Scientist: The target is a tRNA-splicing endonuclease subunit Sen15 domain-containing protein from Agaricomycetes incertae sedis: MCFFPQYTILSPYLARYPRSAGVIYQTYNDLLLAQQWSELEVVDLSFCQRVGFRGVRPEMDTRSYVVPCSLAEVLSMSWMQSAFEAFGEPQELYLAITSDDSSLVYYKLSLGMTKPPV

The starting nanobody, numbered sequentially like the target, is: QVQLVETGGGLVQPGGSLRLSCTASGFIFSVSKMYWVRQAPGKGLEWLSEISGNGGETSYADSVKGRFTISRDNAKNTLYLQMNSLQPDDTAVYFCAKRGIYIEGSPIAIGYWGQGTQVTVSS

This is the structural model for those sequences.
Amino acid sequence: MCFFPQYTILSPYLARYPRSAGVIYQTYNDLLLAQQWSELEVVDLSFCQRVGFRGVRPEMDTRSYVVPCSLAEVLSMSWMQSAFEAFGEPQELYLAITSDDSSLVYYKLSLGMTKPPV
Amino acid sequence: QVQLVETGGGLVQPGGSLRLSCTASGFIFSVSKMYWVRQAPGKGLEWLSEISGNGGETSYADSVKGRFTISRDNAKNTLYLQMNSLQPDDTAVYFCAKRGIYIEGSPIAIGYWGQGTQVTVSS
């Protein structure tokens, strides 16, 4: 609806990514309104056919990065790589996964390389 | 799909120098932290050096500090390792590497690396 501030910020992206619009809107509202992140920015993830978010959690000084997804989606390695690249290869990002019952769960993805024990 | 191709290895005498190159494709090189790793005969992998995406931050293992220099040319998608004062125990296959993605709580992530290039230091 045009009367909500969060809809005004999101509306061009919801129109651009109609298949992801639900997860985009739900995730943005959770971060902004429920979790009350500050400095919340929308990041275009065109290769992933959606937007992501970066912002600061209330008790933290560093940015966190979030990509909205539905539980029904199949995510490839190249899809996840593109998400990391779009955020500038942060150490970690979160997948915000929405299920059929509208529940929202966050999973952390990280960058790393295993050092051999020897 | 990530591809890393190392070149510049060869046979060199003790005290000599070599410059290794790693050509990268399939990812945005300029934002990616890159690594050099080696494996000596009969030994495990040894981390040697890392460099930030813009090249402003570097670090080295104590075994090569002062002798090896990591650098990158983001316009050419190429990573370099300048190796000076080479000794016989520097003999190894040298790999460039990139971090992999892993999910919290899963087994340790395995990165991407190339086929390697052989460096042999022998008189």

Colleague: All structures and binding outcomes here are computed, with no measurements behind them.

Scientist: What does Ile101Asn do in the binder's CDR3?

Colleague: It is predicted to bind far worse than the starting design, our reference. Ile101 nestles among target Met77, Met80, Gln81, Phe84 and Leu109, whereas the mutant has no reliable bound structure. This largely hydrophobic patch probably offers a polar amide little compensation for leaving water.

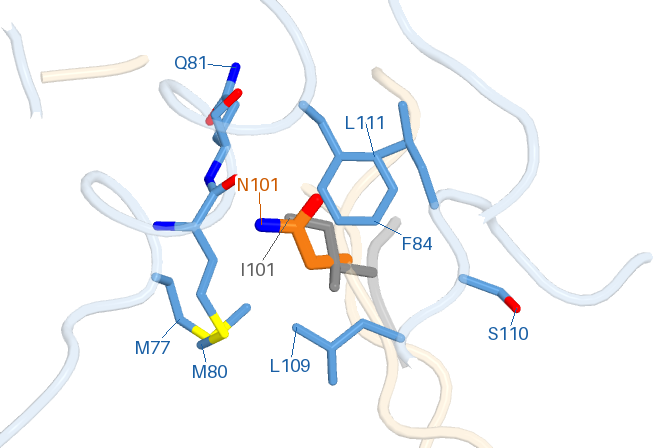
Ile101Asn near target Met77, Phe84 and Leu109, with the old side chain gray, the new one orange and target residues blue. In every panel, a dashed line is a polar contact in that particular model; some don't hold up in repeat predictions, and the text doesn't count them.

Scientist: What about Ile108Leu/Gly111His, also in CDR3?

Colleague: The pair is expected to reduce affinity sharply. Ile108 rests against target Thr114, and Gly111 grazes target Met113. The candidate's placement is uncertain; histidine might crowd the interface, but either mutation could be responsible.

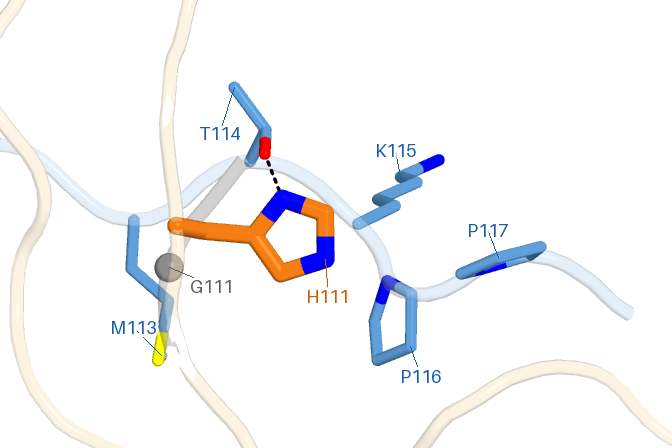
Gly111His beside target Met113 through Pro117.

Scientist: And Gly100Tyr/Ile110Leu in that loop?

Colleague: Predicted binding is much worse. Gly100 shares a backbone hydrogen bond with target Gly112, while Ile110 only brushes target Thr114. No dependable complex emerges. A bulky ring could obstruct the backbone pairing, though its effect is not isolated.

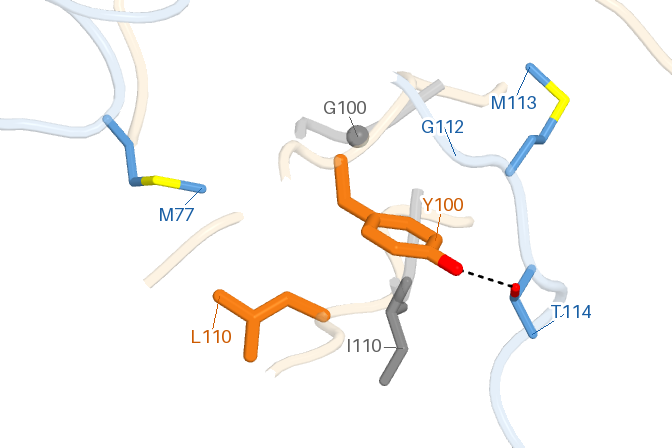
Gly100Tyr/Ile110Leu with target Met77, Gly112, Met113 and Thr114.

Scientist: How does Phe27Tyr/Arg99Phe fare?

Colleague: It is predicted to bind far worse. Phe27 in CDR1 skims target Gln81 and Glu85. Arg99 in CDR3 forms a salt bridge with target Glu89, hydrogen-bonds to Gln91 and lies against Leu111 and Gly112. Phenylalanine cannot supply those polar interactions, but without a trustworthy structure or separate mutations, the cause stays open.

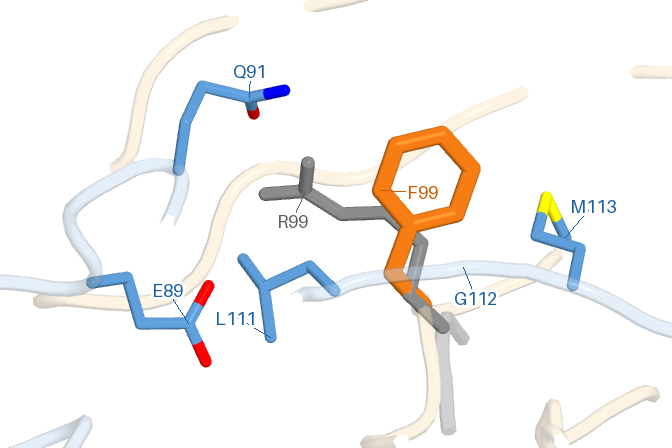
Arg99Phe near target Glu89, Gln91, Leu111 and Gly112.

Scientist: What happens with Phe27Arg alone?

Colleague: A large reduction in affinity is expected, and the binding mode becomes unclear. Phe27's faint contact with target Gln81 and Glu85 does not explain that. Perhaps the ring supports the shape of CDR1.

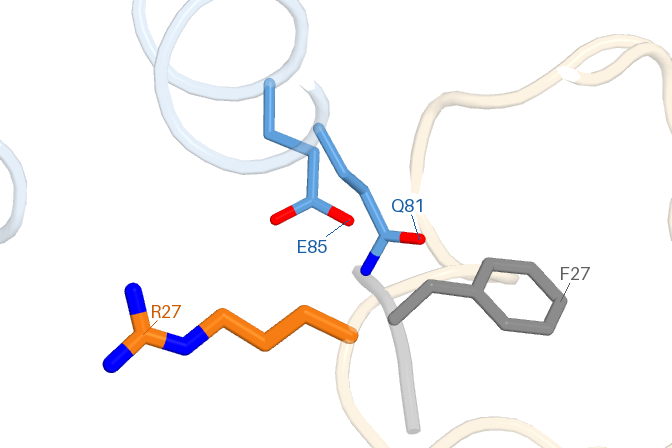
Phe27Arg overlaid on the reference pose, near target Gln81 and Glu85.

Scientist: And Ile101Phe?

Colleague: It is predicted to bind worse. The ring retains target Met77, Met80 and Phe84 but loses Gln81 and Leu109. In the binder's framework, Leu45 shifts from target Pro116 to Lys115, and Trp113 picks up target Pro116. The patch seems to select for shape as well as hydrophobicity.

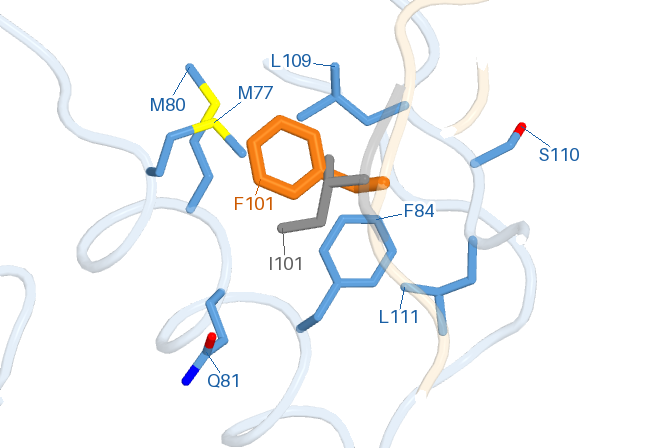
Ile101Phe among target Met77, Met80, Gln81, Phe84 and Leu109.

Scientist: What comes of Ile28His/Lys98His?

Colleague: That is expected to reduce affinity greatly. Ile28 in CDR1 leans on target Glu85 and hydrogen-bonds to it through the backbone; Lys98 in CDR3 forms a salt bridge with target Glu89. The new contacts are unresolved. Mostly neutral histidine would probably weaken the bridge, although either mutation may contribute.

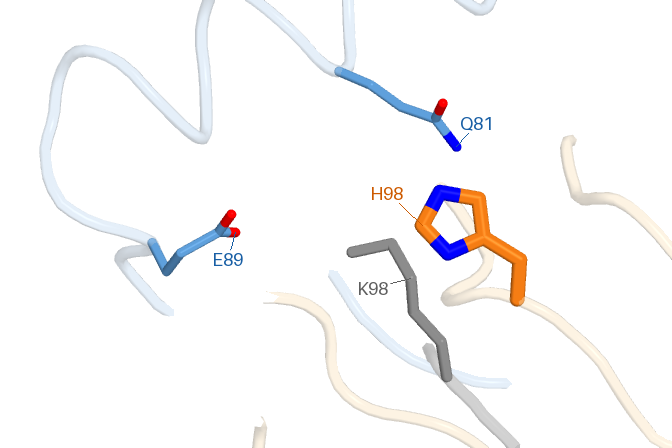
Lys98His with target Gln81 and Glu89.

Scientist: How about Gly100Leu/Ile101Leu?

Colleague: Much worse binding is predicted, with no convincing docked arrangement. This alters both the glycine paired with target Gly112 and the isoleucine in the hydrophobic patch. Added bulk, different branching or both could spoil the fit.

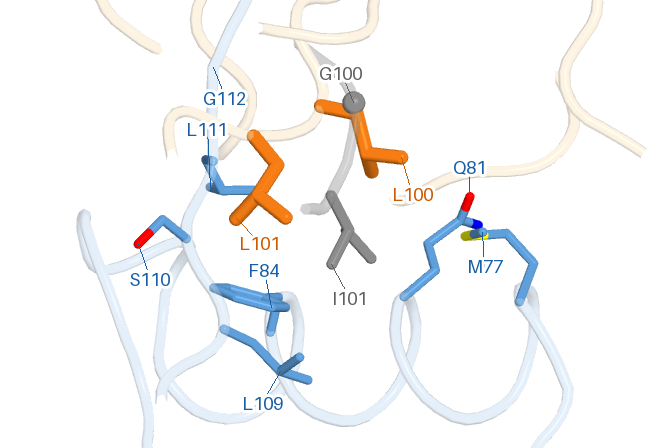
Gly100Leu/Ile101Leu overlaid on the reference pose, near target Met77, Phe84, Leu109 and Gly112.

Scientist: And Gly100His/Ile103Leu?

Colleague: This candidate is also predicted to bind far worse, and cannot be placed reliably. In the reference, Ile103 in CDR3 touches target Leu109. Every candidate replacing Gly100 so far suffers, suggesting little room beside target Gly112, though each carries another mutation.

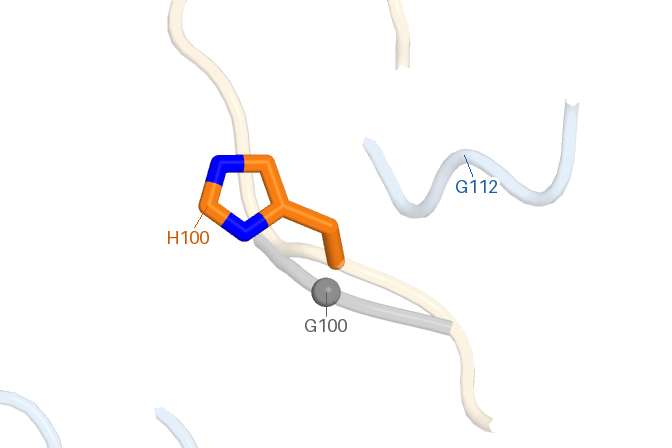
Gly100His beside target Gly112.

Scientist: What does Tyr102Phe/Ile103Leu do?

Colleague: Predicted affinity is essentially unchanged, so the reference stays. Like tyrosine, Phe102 pairs its backbone with target Ser110 and covers Ser110, Leu111 and Gly112, suggesting the hydroxyl is dispensable. Leu103 reaches target Tyr107 as well as Leu109, without evident net benefit.

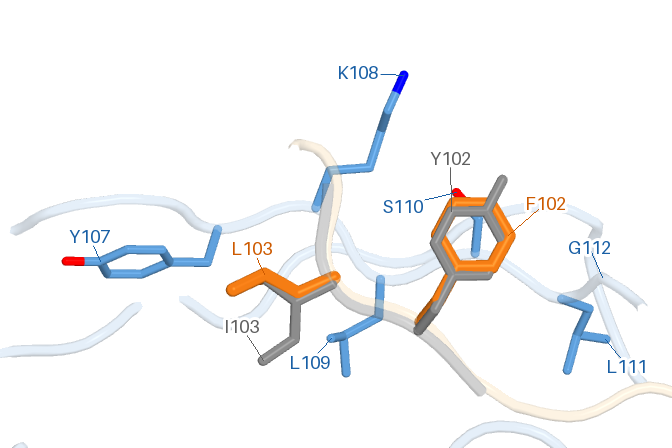
Tyr102Phe/Ile103Leu along target Tyr107 through Gly112.

Scientist: What about Ile108Pro?

Colleague: It is expected to enhance affinity and becomes the reference. Proline touches target Thr114 more lightly than isoleucine does, so contacts do not explain the gain. Its ring restricts the backbone and may hold CDR3 nearer its bound shape.

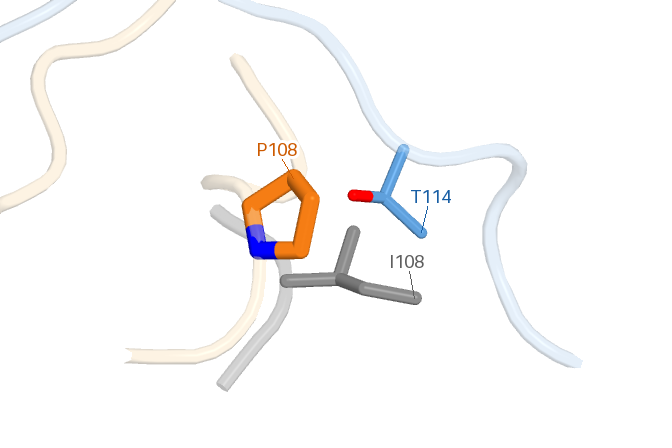
Ile108Pro beside target Thr114.

Scientist: On that background, how does Ile103Leu/Glu104Val fare?

Colleague: It is predicted to bind better, and both mutations join the reference. Leu103 again adds target Tyr107 to its Leu109 contact. Val104 keeps glutamate's backbone hydrogen bond and packing with target Lys108. Valine favors extended backbones, which may suit pairing with this target strand, but neither mutation appears alone.

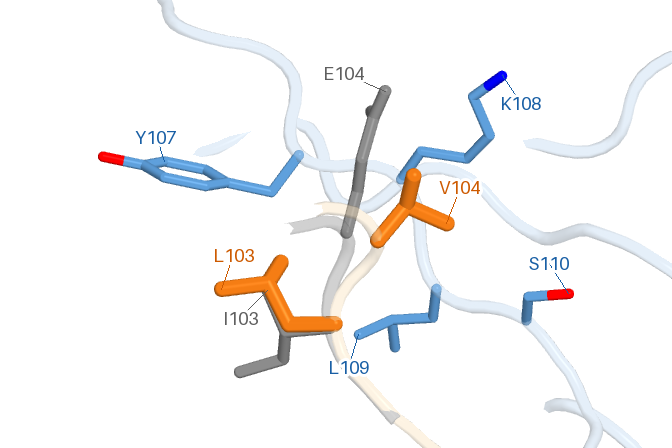
Ile103Leu/Glu104Val along target Tyr107 through Ser110.

Scientist: And Val31Thr in CDR1?

Colleague: Affinity is expected to fall steeply. Both side chains sit against target Glu85, but binder Gly26 loses its backbone hydrogen bond to target Gln81. Exchanging a methyl for a hydroxyl may unsettle the loop, though the contacts hardly account for so large an effect.

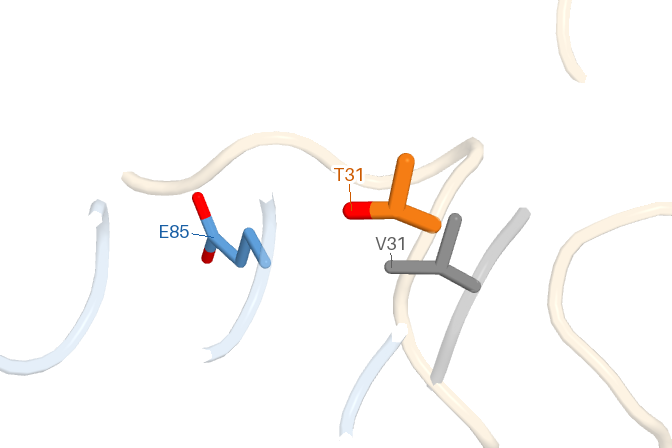
Val31Thr next to target Glu85.

Scientist: What follows from Ile28Pro/Tyr35Ile, both in CDR1?

Colleague: The prediction is far worse binding, with no well-defined complex. Proline lacks the amide hydrogen that Ile28 presumably donates to target Glu85. The other mutation removes the ring lying against target Met113. Either loss could matter.

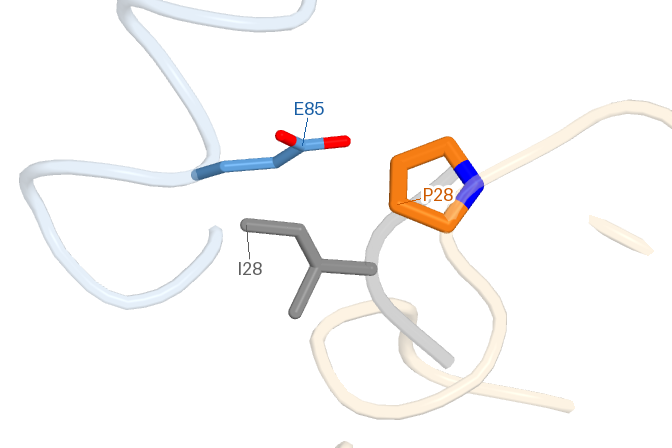
Ile28Pro next to target Glu85.

Scientist: And Tyr35Ile/Ile101Glu?

Colleague: This is expected to reduce affinity severely, leaving the bound geometry uncertain. Burying a carboxylate where Ile101 meets target Met80 and Phe84 is probably costly, consistent with the asparagine result. Removing Tyr35's ring from target Met113 may contribute too.

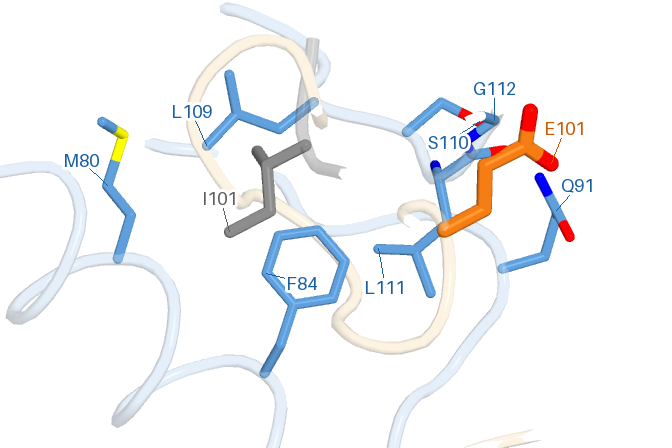
Ile101Glu overlaid on the reference pose, near target Met80, Phe84 and Leu109.

Scientist: How does Arg99Gln/Ala109Pro in CDR3 compare?

Colleague: It is predicted to bind better and becomes the reference. Gln99 stays against target Leu111 and Gly112 but gives up arginine's bonds to Glu89 and Gln91. Pro109 keeps alanine's backbone pairing with target Thr114, adds further hydrogen bonding there and contacts target Gly112.

Elsewhere, binder Pro108 gains a backbone hydrogen bond to Thr114, and binder Val31 reaches Glu89, while binder Lys33 loses its backbone bond to Glu89. Arginine's salt bridge thus appears dispensable here. Proline may stiffen the loop usefully, but the gain belongs to the pair.

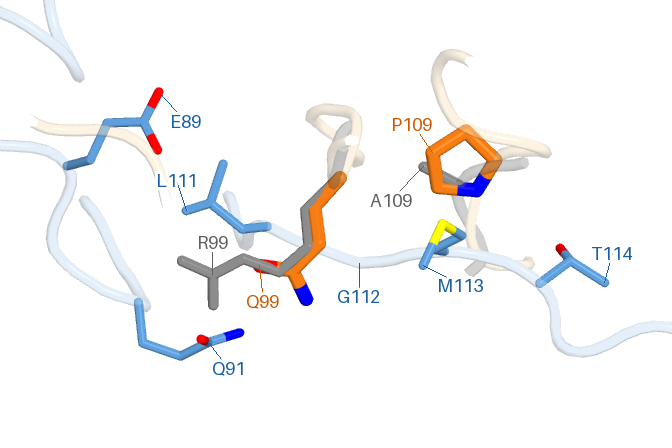
Arg99Gln/Ala109Pro with target Glu89, Gln91 and Leu111 through Thr114.

Scientist: What about Phe27Tyr/Tyr102Leu?

Colleague: It is predicted to bind much worse. Tyr27 skims target Gln81 and Glu85 just as phenylalanine does. Leu102 keeps the backbone bond and packing with target Ser110 but loses Leu111 and Gly112, while binder Pro108 gains packing against target Thr114. Losing the broad aromatic face is a plausible cause, yet every candidate altering Phe27 also fares badly.

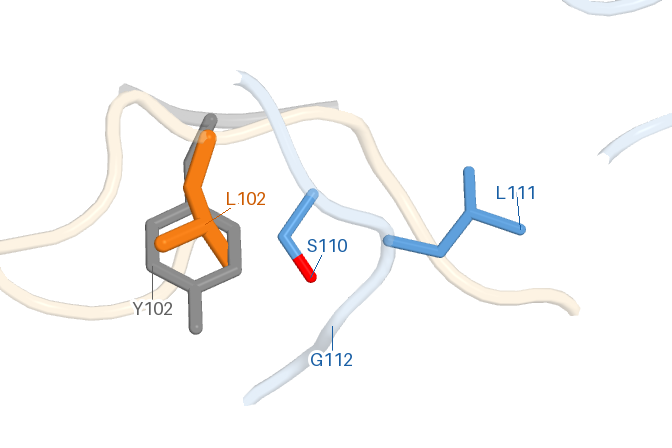
Tyr102Leu along target Ser110, Leu111 and Gly112.

Scientist: Which design comes out best overall?

Colleague: The one carrying Arg99Gln/Ile103Leu/Glu104Val/Ile108Pro/Ala109Pro. It is predicted to bind far better than the start, with a confidently modelled interface.

Its sequence is: QVQLVETGGGLVQPGGSLRLSCTASGFIFSVSKMYWVRQAPGKGLEWLSEISGNGGETSYADSVKGRFTISRDNAKNTLYLQMNSLQPDDTAVYFCAKQGIYLVGSPPPIGYWGQGTQVTVSS

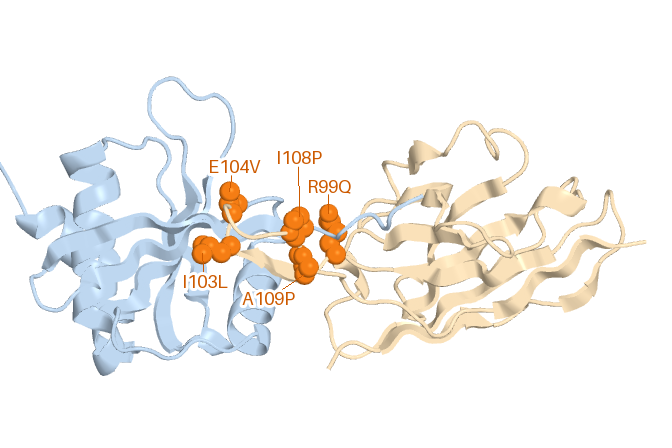
The final complex, with the target pale blue, the binder pale orange and side chains differing from the start as orange spheres.

Scientist: So what does this target want from a binder?

Colleague: The predictions favor a CDR3 running along the target's strand and adjoining loop, with binder positions 100, 102, 104 and 109 pairing their backbones with target Gly112, Ser110, Lys108 and Thr114, respectively. They favor isoleucine at 101 for the hydrophobic patch and proline at 108. Paired mutations also support glycine at 100, an aromatic ring at 102, Leu103 with Val104, and Gln99 with Pro109.

Around that core, the preferred binder keeps Phe27, holds Ile28 and Val31 against target Glu85, and offers Ser32's hydroxyl and Lys98's charge to target Glu89. Its aromatic Tyr35 and Trp113 meet target Met113.

The predictions argue against polar or aromatic replacements at 101, arginine at 27 and threonine at 31. Less directly, they discourage bulk at 100, negative charge at 101, proline at 28 and loss of the rings at 35 and 102.